Scientist: What surface does this binder cover?

Colleague: A mostly helical face of a PhBC6A51 family helix-turn-helix protein from Paenibacillus, where nonpolar side chains lie among charged ones. The binder lays two helices across it. The structures and outcomes are all model predictions, so experiments might show different effects on binding.

Scientist: The target sequence is MSRQRKVLEAQLTPQQQRAAQLFVLNEWGELLGAEGKKKTMQELADEIGIARSTLFEWKSQEHFAAYVNYLSERNLDAMRSEAYIQLMRLIRGGANGIPSVKALDLFFRRYGLLTDRTVVEDMRLEIS

The starting minibinder, our first reference, is MKEKIEEALEFLSEAAEIAKEALAATEEAVKKTGSDEDKQYAKEIRAFLRWLKKSMKFLKKMKARQ

Here is the predicted structure of the unmutated complex.
Amino acid sequence: MSRQRKVLEAQLTPQQQRAAQLFVLNEWGELLGAEGKKKTMQELADEIGIARSTLFEWKSQEHFAAYVNYLSERNLDAMRSEAYIQLMRLIRGGANGIPSVKALDLFFRRYGLLTDRTVVEDMRLEIS
Amino acid sequence: MKEKIEEALEFLSEAAEIAKEALAATEEAVKKTGSDEDKQYAKEIRAFLRWLKKSMKFLKKMKARQ
């Protein structure tokens, strides 16, 4: 568990932490592969065991909103990681045995800003 | 958050263009050879494109909420 997560959680009760987690899961469920309809705020409040008005009150509090934002950003990062993994499989599985030069170029441009050249060289060796 | 979503959308859009090109090439190869391996690869690319489309649509909704 990251230091940032521990700091944010320390500012909330366990019930508030659970509420934020269930709220974010409900908001991001479509992307994360959850089936079924998104729950209403009343249904969510019932699941948490609080009044609907209490849930809305918590959502307006700065510490609660900060934790919700942290959880939401974590989900976005996980989605980007999944897209990256799938793109890597596409590069390695190249159609007709021909690797996509454009996929390699996209990877290099994006990872050239965030990582060293060793990763790009390894990818080129695997393709050839 | 809004900036992070925009960055993710740009990455997903570029990945989708690359995947579309790979799919077209793979489908052409399937027509010529009938390879089961290429048929399976095409299925995987189509699944990835569906996931990308759904993901980008969802992220656009989330961006609008920011």

The first mutant changes the binder's methionine 1 to leucine and phenylalanine 48 to alanine. Met1 touches target Ser72 and Glu73; Phe48, in the second helix, rests on target Ala83, Gln86 and Leu87. Is binding better afterward, or not?

Colleague: Not. It's predicted to be worse. Leu1 keeps only Glu73, and Ala48 just grazes Gln86. Removing the ring probably leaves a gap, though either edit could contribute.

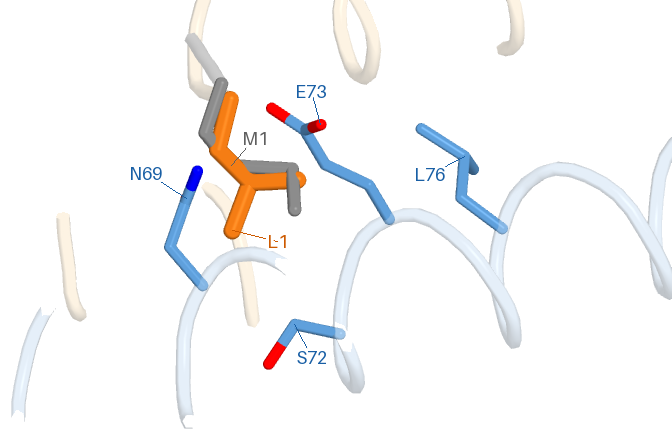
Methionine 1 to leucine near target Ser72 and Glu73, with the old side chain gray, the new one orange and target residues blue. Dashes in these pictures mark polar contacts in a single prediction; the text follows the consensus of the predictions, so the two can differ.

Scientist: In the first helix, Ile5 grazes target Leu76 and Ala29 has no lasting contact. Would isoleucine 5 to tyrosine with alanine 29 to glutamine tighten or loosen the grip?

Colleague: Tighten it, the model says, so this becomes the reference. Tyr5 packs against Leu76, and Gln29 hydrogen-bonds to target Asn96. Both larger side chains may bridge gaps the old ones couldn't.

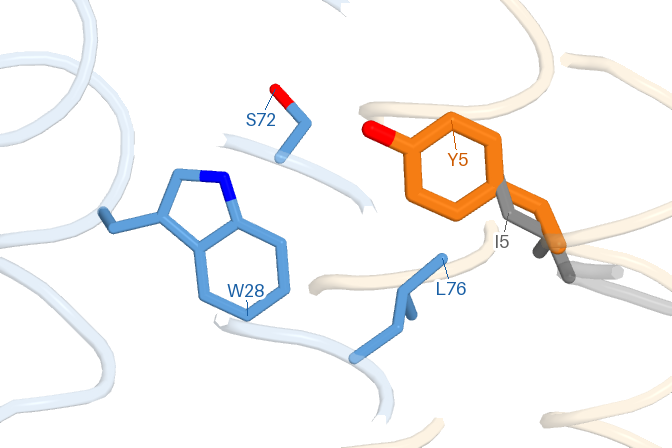
Isoleucine 5 to tyrosine, with target Trp28, Ser72 and Leu76.

Scientist: Give me a call on glutamine 29 to alanine with phenylalanine 58 to valine. Gln29 has that hydrogen bond, and Phe58 lies against target Glu27, Trp28 and Leu31. Keep, cut, or indifferent?

Colleague: Cut; predicted binding worsens sharply. Ala29 loses Asn96, while Val58 keeps Trp28 and Leu31 but not Glu27. Valine covers less surface and suits helices poorly, which may compound the lost bond.

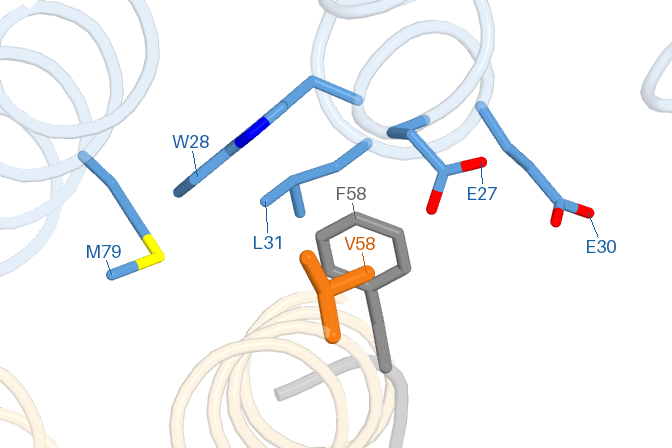
Phenylalanine 58 to valine, with target Glu27, Trp28 and Leu31.

Scientist: Ile18 nestles among target Leu87, Lys102, Ala103 and Leu106, while Asp38 brushes target Ala95. What are isoleucine 18 to glutamate and aspartate 38 to isoleucine likely to do to binding?

Colleague: Likely diminish it greatly. Glu18 hydrogen-bonds to target Ser100 and keeps Lys102, but leaves the three nonpolar partners. Ile38 gains packing on Ala95. I suspect the charge at 18, since a carboxylate is costly to bury.

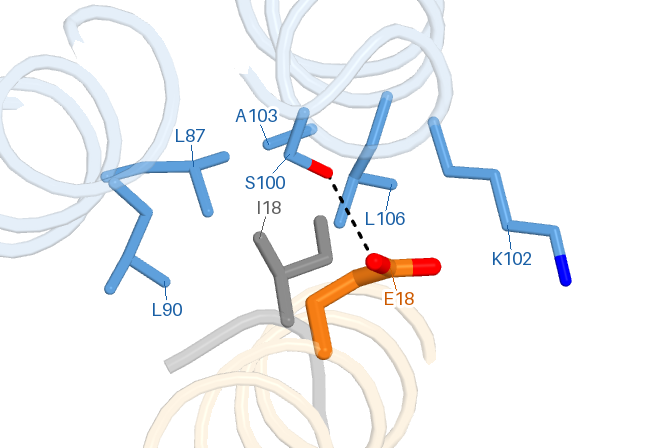
Isoleucine 18 to glutamate, with target Leu87, Ser100, Lys102, Ala103 and Leu106.

Scientist: Met1 now touches target Asn69 and Glu73, and Phe11 meets target Arg80, Ala83, Tyr84, Leu106 and Arg110. Could you assess whether methionine 1 to lysine with phenylalanine 11 to tyrosine makes a better or a worse binder?

Colleague: A much worse binder, by prediction. Lys1 finds no stable partner, and Tyr11 loses Ala83 and Leu106. The added hydroxyl may push the ring from its nonpolar seat, but the two losses can't be separated.

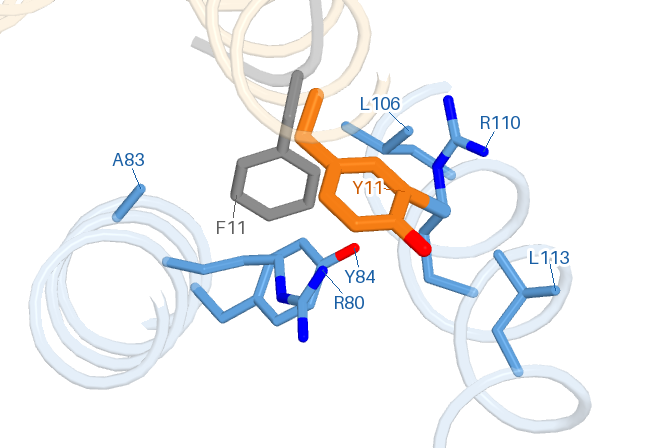
Phenylalanine 11 to tyrosine, with target Arg80, Ala83, Tyr84, Leu106 and Arg110.

Scientist: Tyr5 still rests on target Leu76, and Gln29 bonds to target Asn96. Is binding better after tyrosine 5 to isoleucine and glutamine 29 to glutamate, or not?

Colleague: Not; the model has it worse. Ile5 hardly reaches Leu76, and Glu29 trades the hydrogen bond for contact with target Ile98. Both contacts gained with the reference fade, which plausibly explains it.

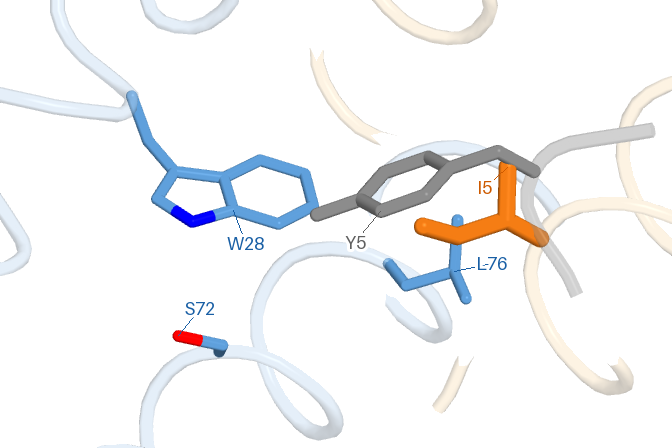
Tyrosine 5 to isoleucine, with target Trp28, Ser72 and Leu76.

Scientist: At the binder's tail, Met62 skims target Glu27 and Trp28, and Gln66 skims target Asn69. Would methionine 62 to valine with glutamine 66 to methionine tighten or loosen the grip?

Colleague: Neither, likely, so the reference stays. The new residues hold no lasting contact, but the old ones apparently offered little to lose.

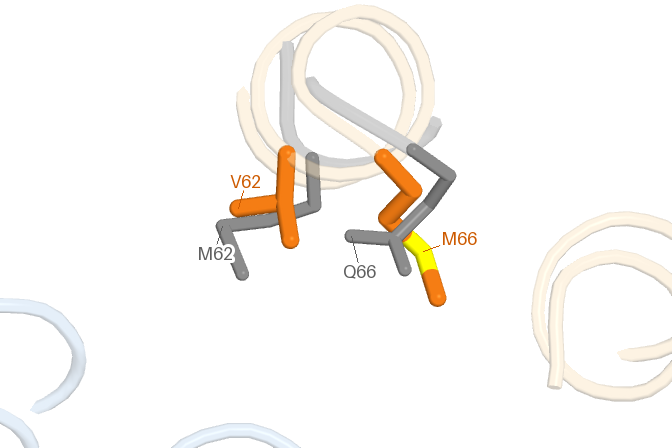
Methionine 62 to valine and glutamine 66 to methionine, with the old binder laid onto the new pose and no target residue close enough to draw.

Scientist: In the second helix, Ile45 presses on target Leu90, and Leu52 has no regular partner on the target. Your call on isoleucine 45 to alanine with leucine 52 to proline?

Colleague: Cut; predicted binding is far worse. The model can't place the binder reliably, so there are no new contacts to read. Proline lacks the backbone hydrogen a helix needs and may disrupt this one, while alanine offers Leu90 less surface.

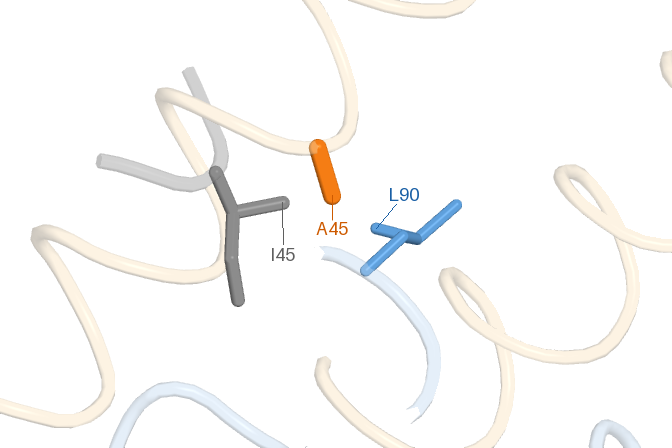
Isoleucine 45 to alanine, with target Leu90.

Scientist: Lys4 lies against target Glu73, and Lys54 just reaches target Glu30. What are lysine 4 to aspartate and lysine 54 to histidine likely to do?

Colleague: Likely diminish binding. Asp4 puts a negative charge beside Glu73, and His54 only brushes Glu30 and Leu31. Repulsion is a plausible cause, though both edits remove a positive charge near a target glutamate.

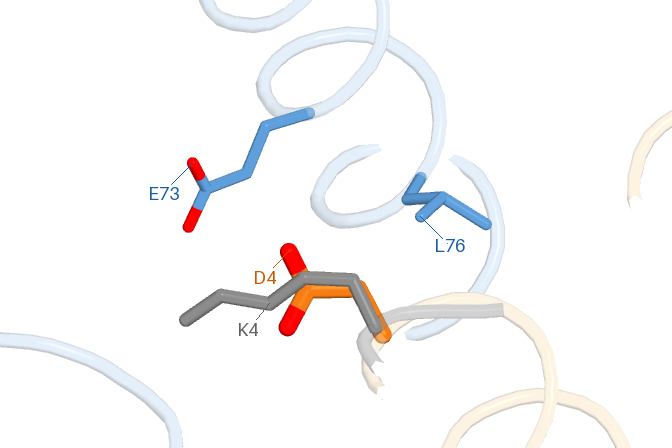
Lysine 4 to aspartate, with target Glu73 and Leu76.

Scientist: Tyr41 packs against target Leu90 and Gly94 and hydrogen-bonds to the Leu90 backbone. Ser55 touches target Met79. Do tyrosine 41 to histidine and serine 55 to asparagine make a better or a worse binder?

Colleague: A better binder, as modelled, and the new reference. His41 keeps the packing without that hydrogen bond, and Asn55 spans target Leu31 and Met79. The binder's Ile18 also gains target Phe107. Wider packing may be the benefit, but neither edit can claim it alone.

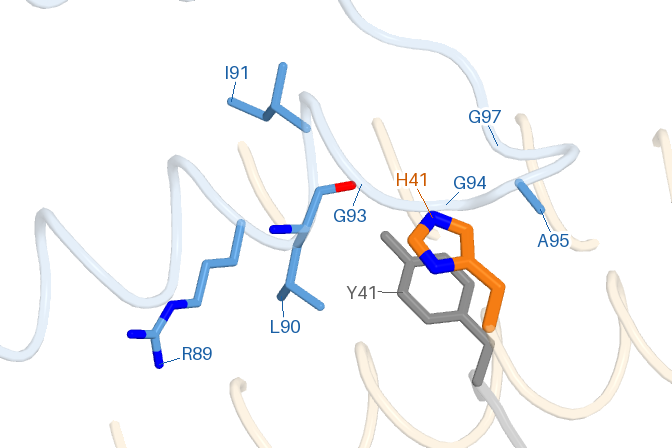
Tyrosine 41 to histidine, with target Leu90, Gly93 and Gly94.

Scientist: Glu14 touches target Phe107 and Tyr111 and forms a salt bridge with target Arg110. Asn55 has those two partners. Is binding better after glutamate 14 to aspartate and asparagine 55 to aspartate, or not?

Colleague: Not better; about unchanged in the prediction, so the reference stands. Asp14 keeps the salt bridge and hydrogen-bonds to Tyr111, while Asp55 loses Leu31. Small gains and losses may cancel.

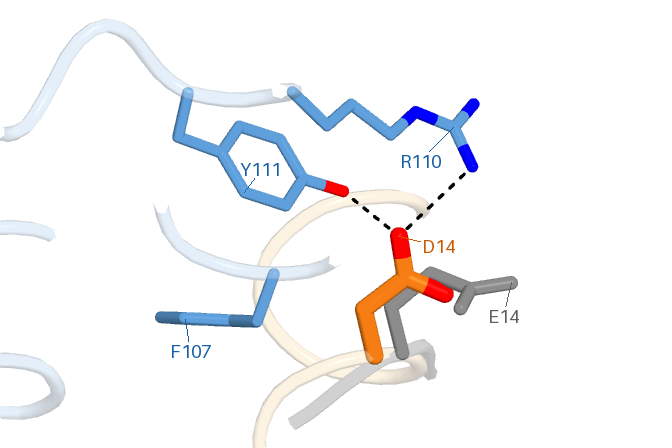
Glutamate 14 to aspartate, with target Phe107, Arg110 and Tyr111.

Scientist: Ala15 lightly touches target Leu87 and Phe107, and Lys61 forms a salt bridge with target Glu30. Would alanine 15 to proline with lysine 61 to phenylalanine tighten or loosen the grip?

Colleague: Loosen it considerably, the model says. Pro15 packs on Leu87, but Phe61 gives up the bridge and merely grazes target Lys38. The binder shifts, and its Phe11 and His41 lose target Phe107 and Leu90 respectively. Proline may be distorting the first helix.

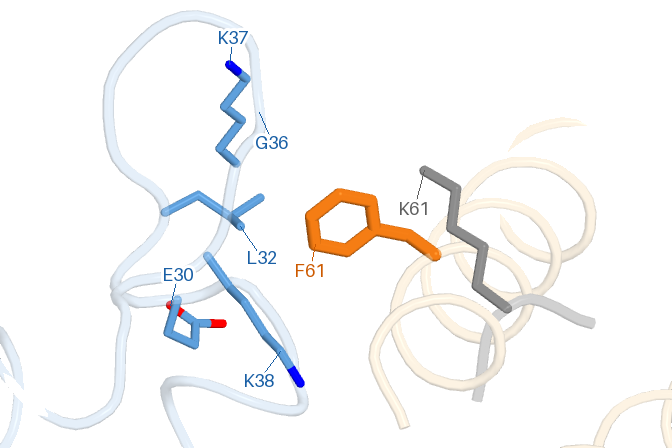
Lysine 61 to phenylalanine, with target Glu30 and Lys38.

Scientist: With Tyr5 on target Leu76 and Asn55 on target Leu31 and Met79, give me a call on tyrosine 5 to isoleucine plus asparagine 55 to proline.

Colleague: Cut; predicted binding worsens. Ile5 again falls short of packing on Leu76, and Pro55 keeps only Met79. Losing Leu31 was tolerated in the aspartate mutant, so I suspect the missing ring, helix strain, or both.

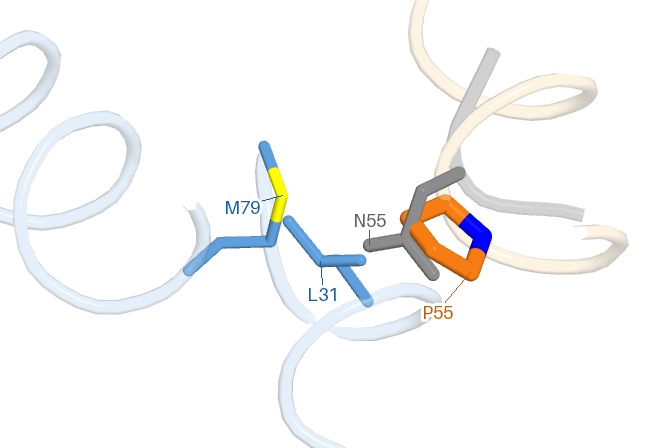
Asparagine 55 to proline, with target Leu31 and Met79.

Scientist: Glu10 hydrogen-bonds through its backbone to target Tyr111, and Gln29 now only brushes target Asn96. What are glutamate 10 to arginine and glutamine 29 to leucine likely to do to binding?

Colleague: Likely nothing, and they aren't kept. Arg10 retains the backbone bond, which needs no particular side chain, and Leu29 packs against Asn96. Glutamine doesn't seem essential at 29 here.

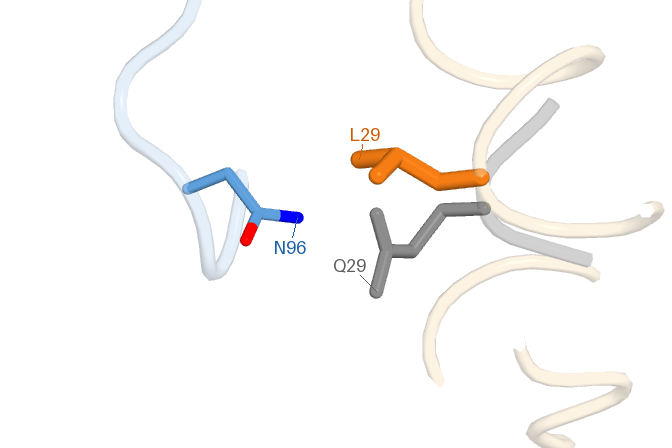
Glutamine 29 to leucine, with target Asn96.

Scientist: Neither Ala42 nor Arg50, in the second helix, has a lasting target contact. Do alanine 42 to valine and arginine 50 to lysine make a better or a worse binder?

Colleague: Neither; predicted binding stays comparable, and the reference holds. Both new side chains also stay clear of the target, which probably explains it.

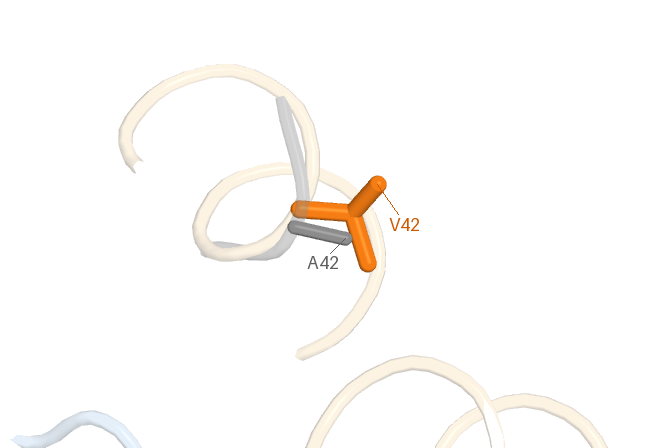
Alanine 42 to valine, with no target residue close enough to draw.

Scientist: In the first helix, Ala22 has no lasting target contact, and Ala25 grazes target Ile98. Is binding better after alanine 22 to leucine and alanine 25 to glutamate, or not?

Colleague: Better, yes, in the prediction, and both edits stay. Leu22 reaches target Leu90, Ile91 and Ala103, while Glu25 hydrogen-bonds to target Ser100. Leucine seems to fill a vacant nonpolar space, with glutamate serving its polar rim, though their shares are unknown.

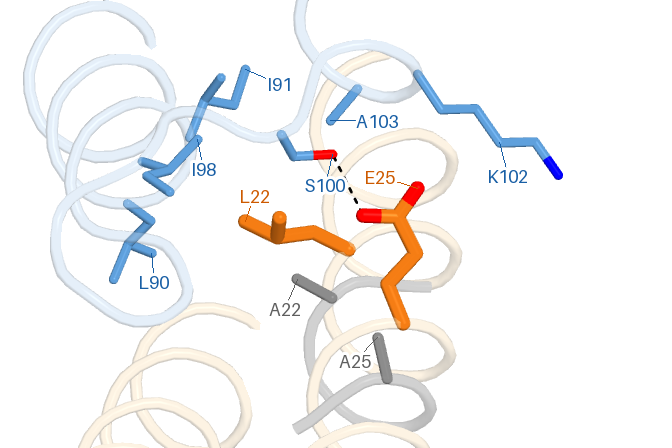
Alanine 22 to leucine and alanine 25 to glutamate, with target Leu90, Ile91, Ser100 and Ala103.

Scientist: Which design comes out best overall?

Colleague: That one, with a confidently modelled interface and far better predicted binding than the start. It carries Tyr5, Leu22, Glu25, Gln29, His41 and Asn55, and reads MKEKYEEALEFLSEAAEIAKELLAETEEQVKKTGSDEDKQHAKEIRAFLRWLKKNMKFLKKMKARQ

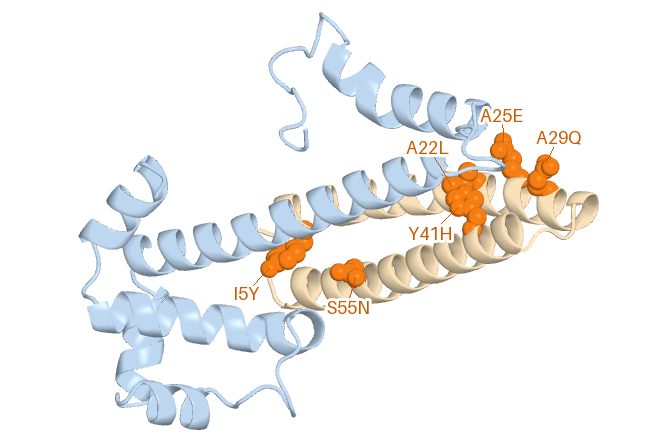
The final complex, with the target pale blue, the binder pale orange and side chains differing from the start as orange spheres.

Scientist: So what does this target want from a binder?

Colleague: The edits came in pairs, so single positions are inferences. The predictions favor a nonpolar center, with the binder's Ile18, Leu22, Ile45 and Phe48 covering the target patch around Leu87, Leu90 and Ala103. They also favor aromatic rings along the interface: Tyr5 on target Leu76, Phe11 by target Arg80 and Tyr84, and Phe58 on target Trp28 and Leu31.

At the rim, the favored binder has His41 by target Leu90 and Gly94, Asn55 on target Met79, Glu25 bonding to target Ser100, an acid at 14 near target Arg110, and lysines at 4 and 61 facing target glutamates. Binder positions 10, 42, 50, 62 and 66 tolerate the changes tried. The predictions argue against shrinking the rings, adding polarity at 11 or 18, placing an acid beside target Glu73, and putting proline inside either helix.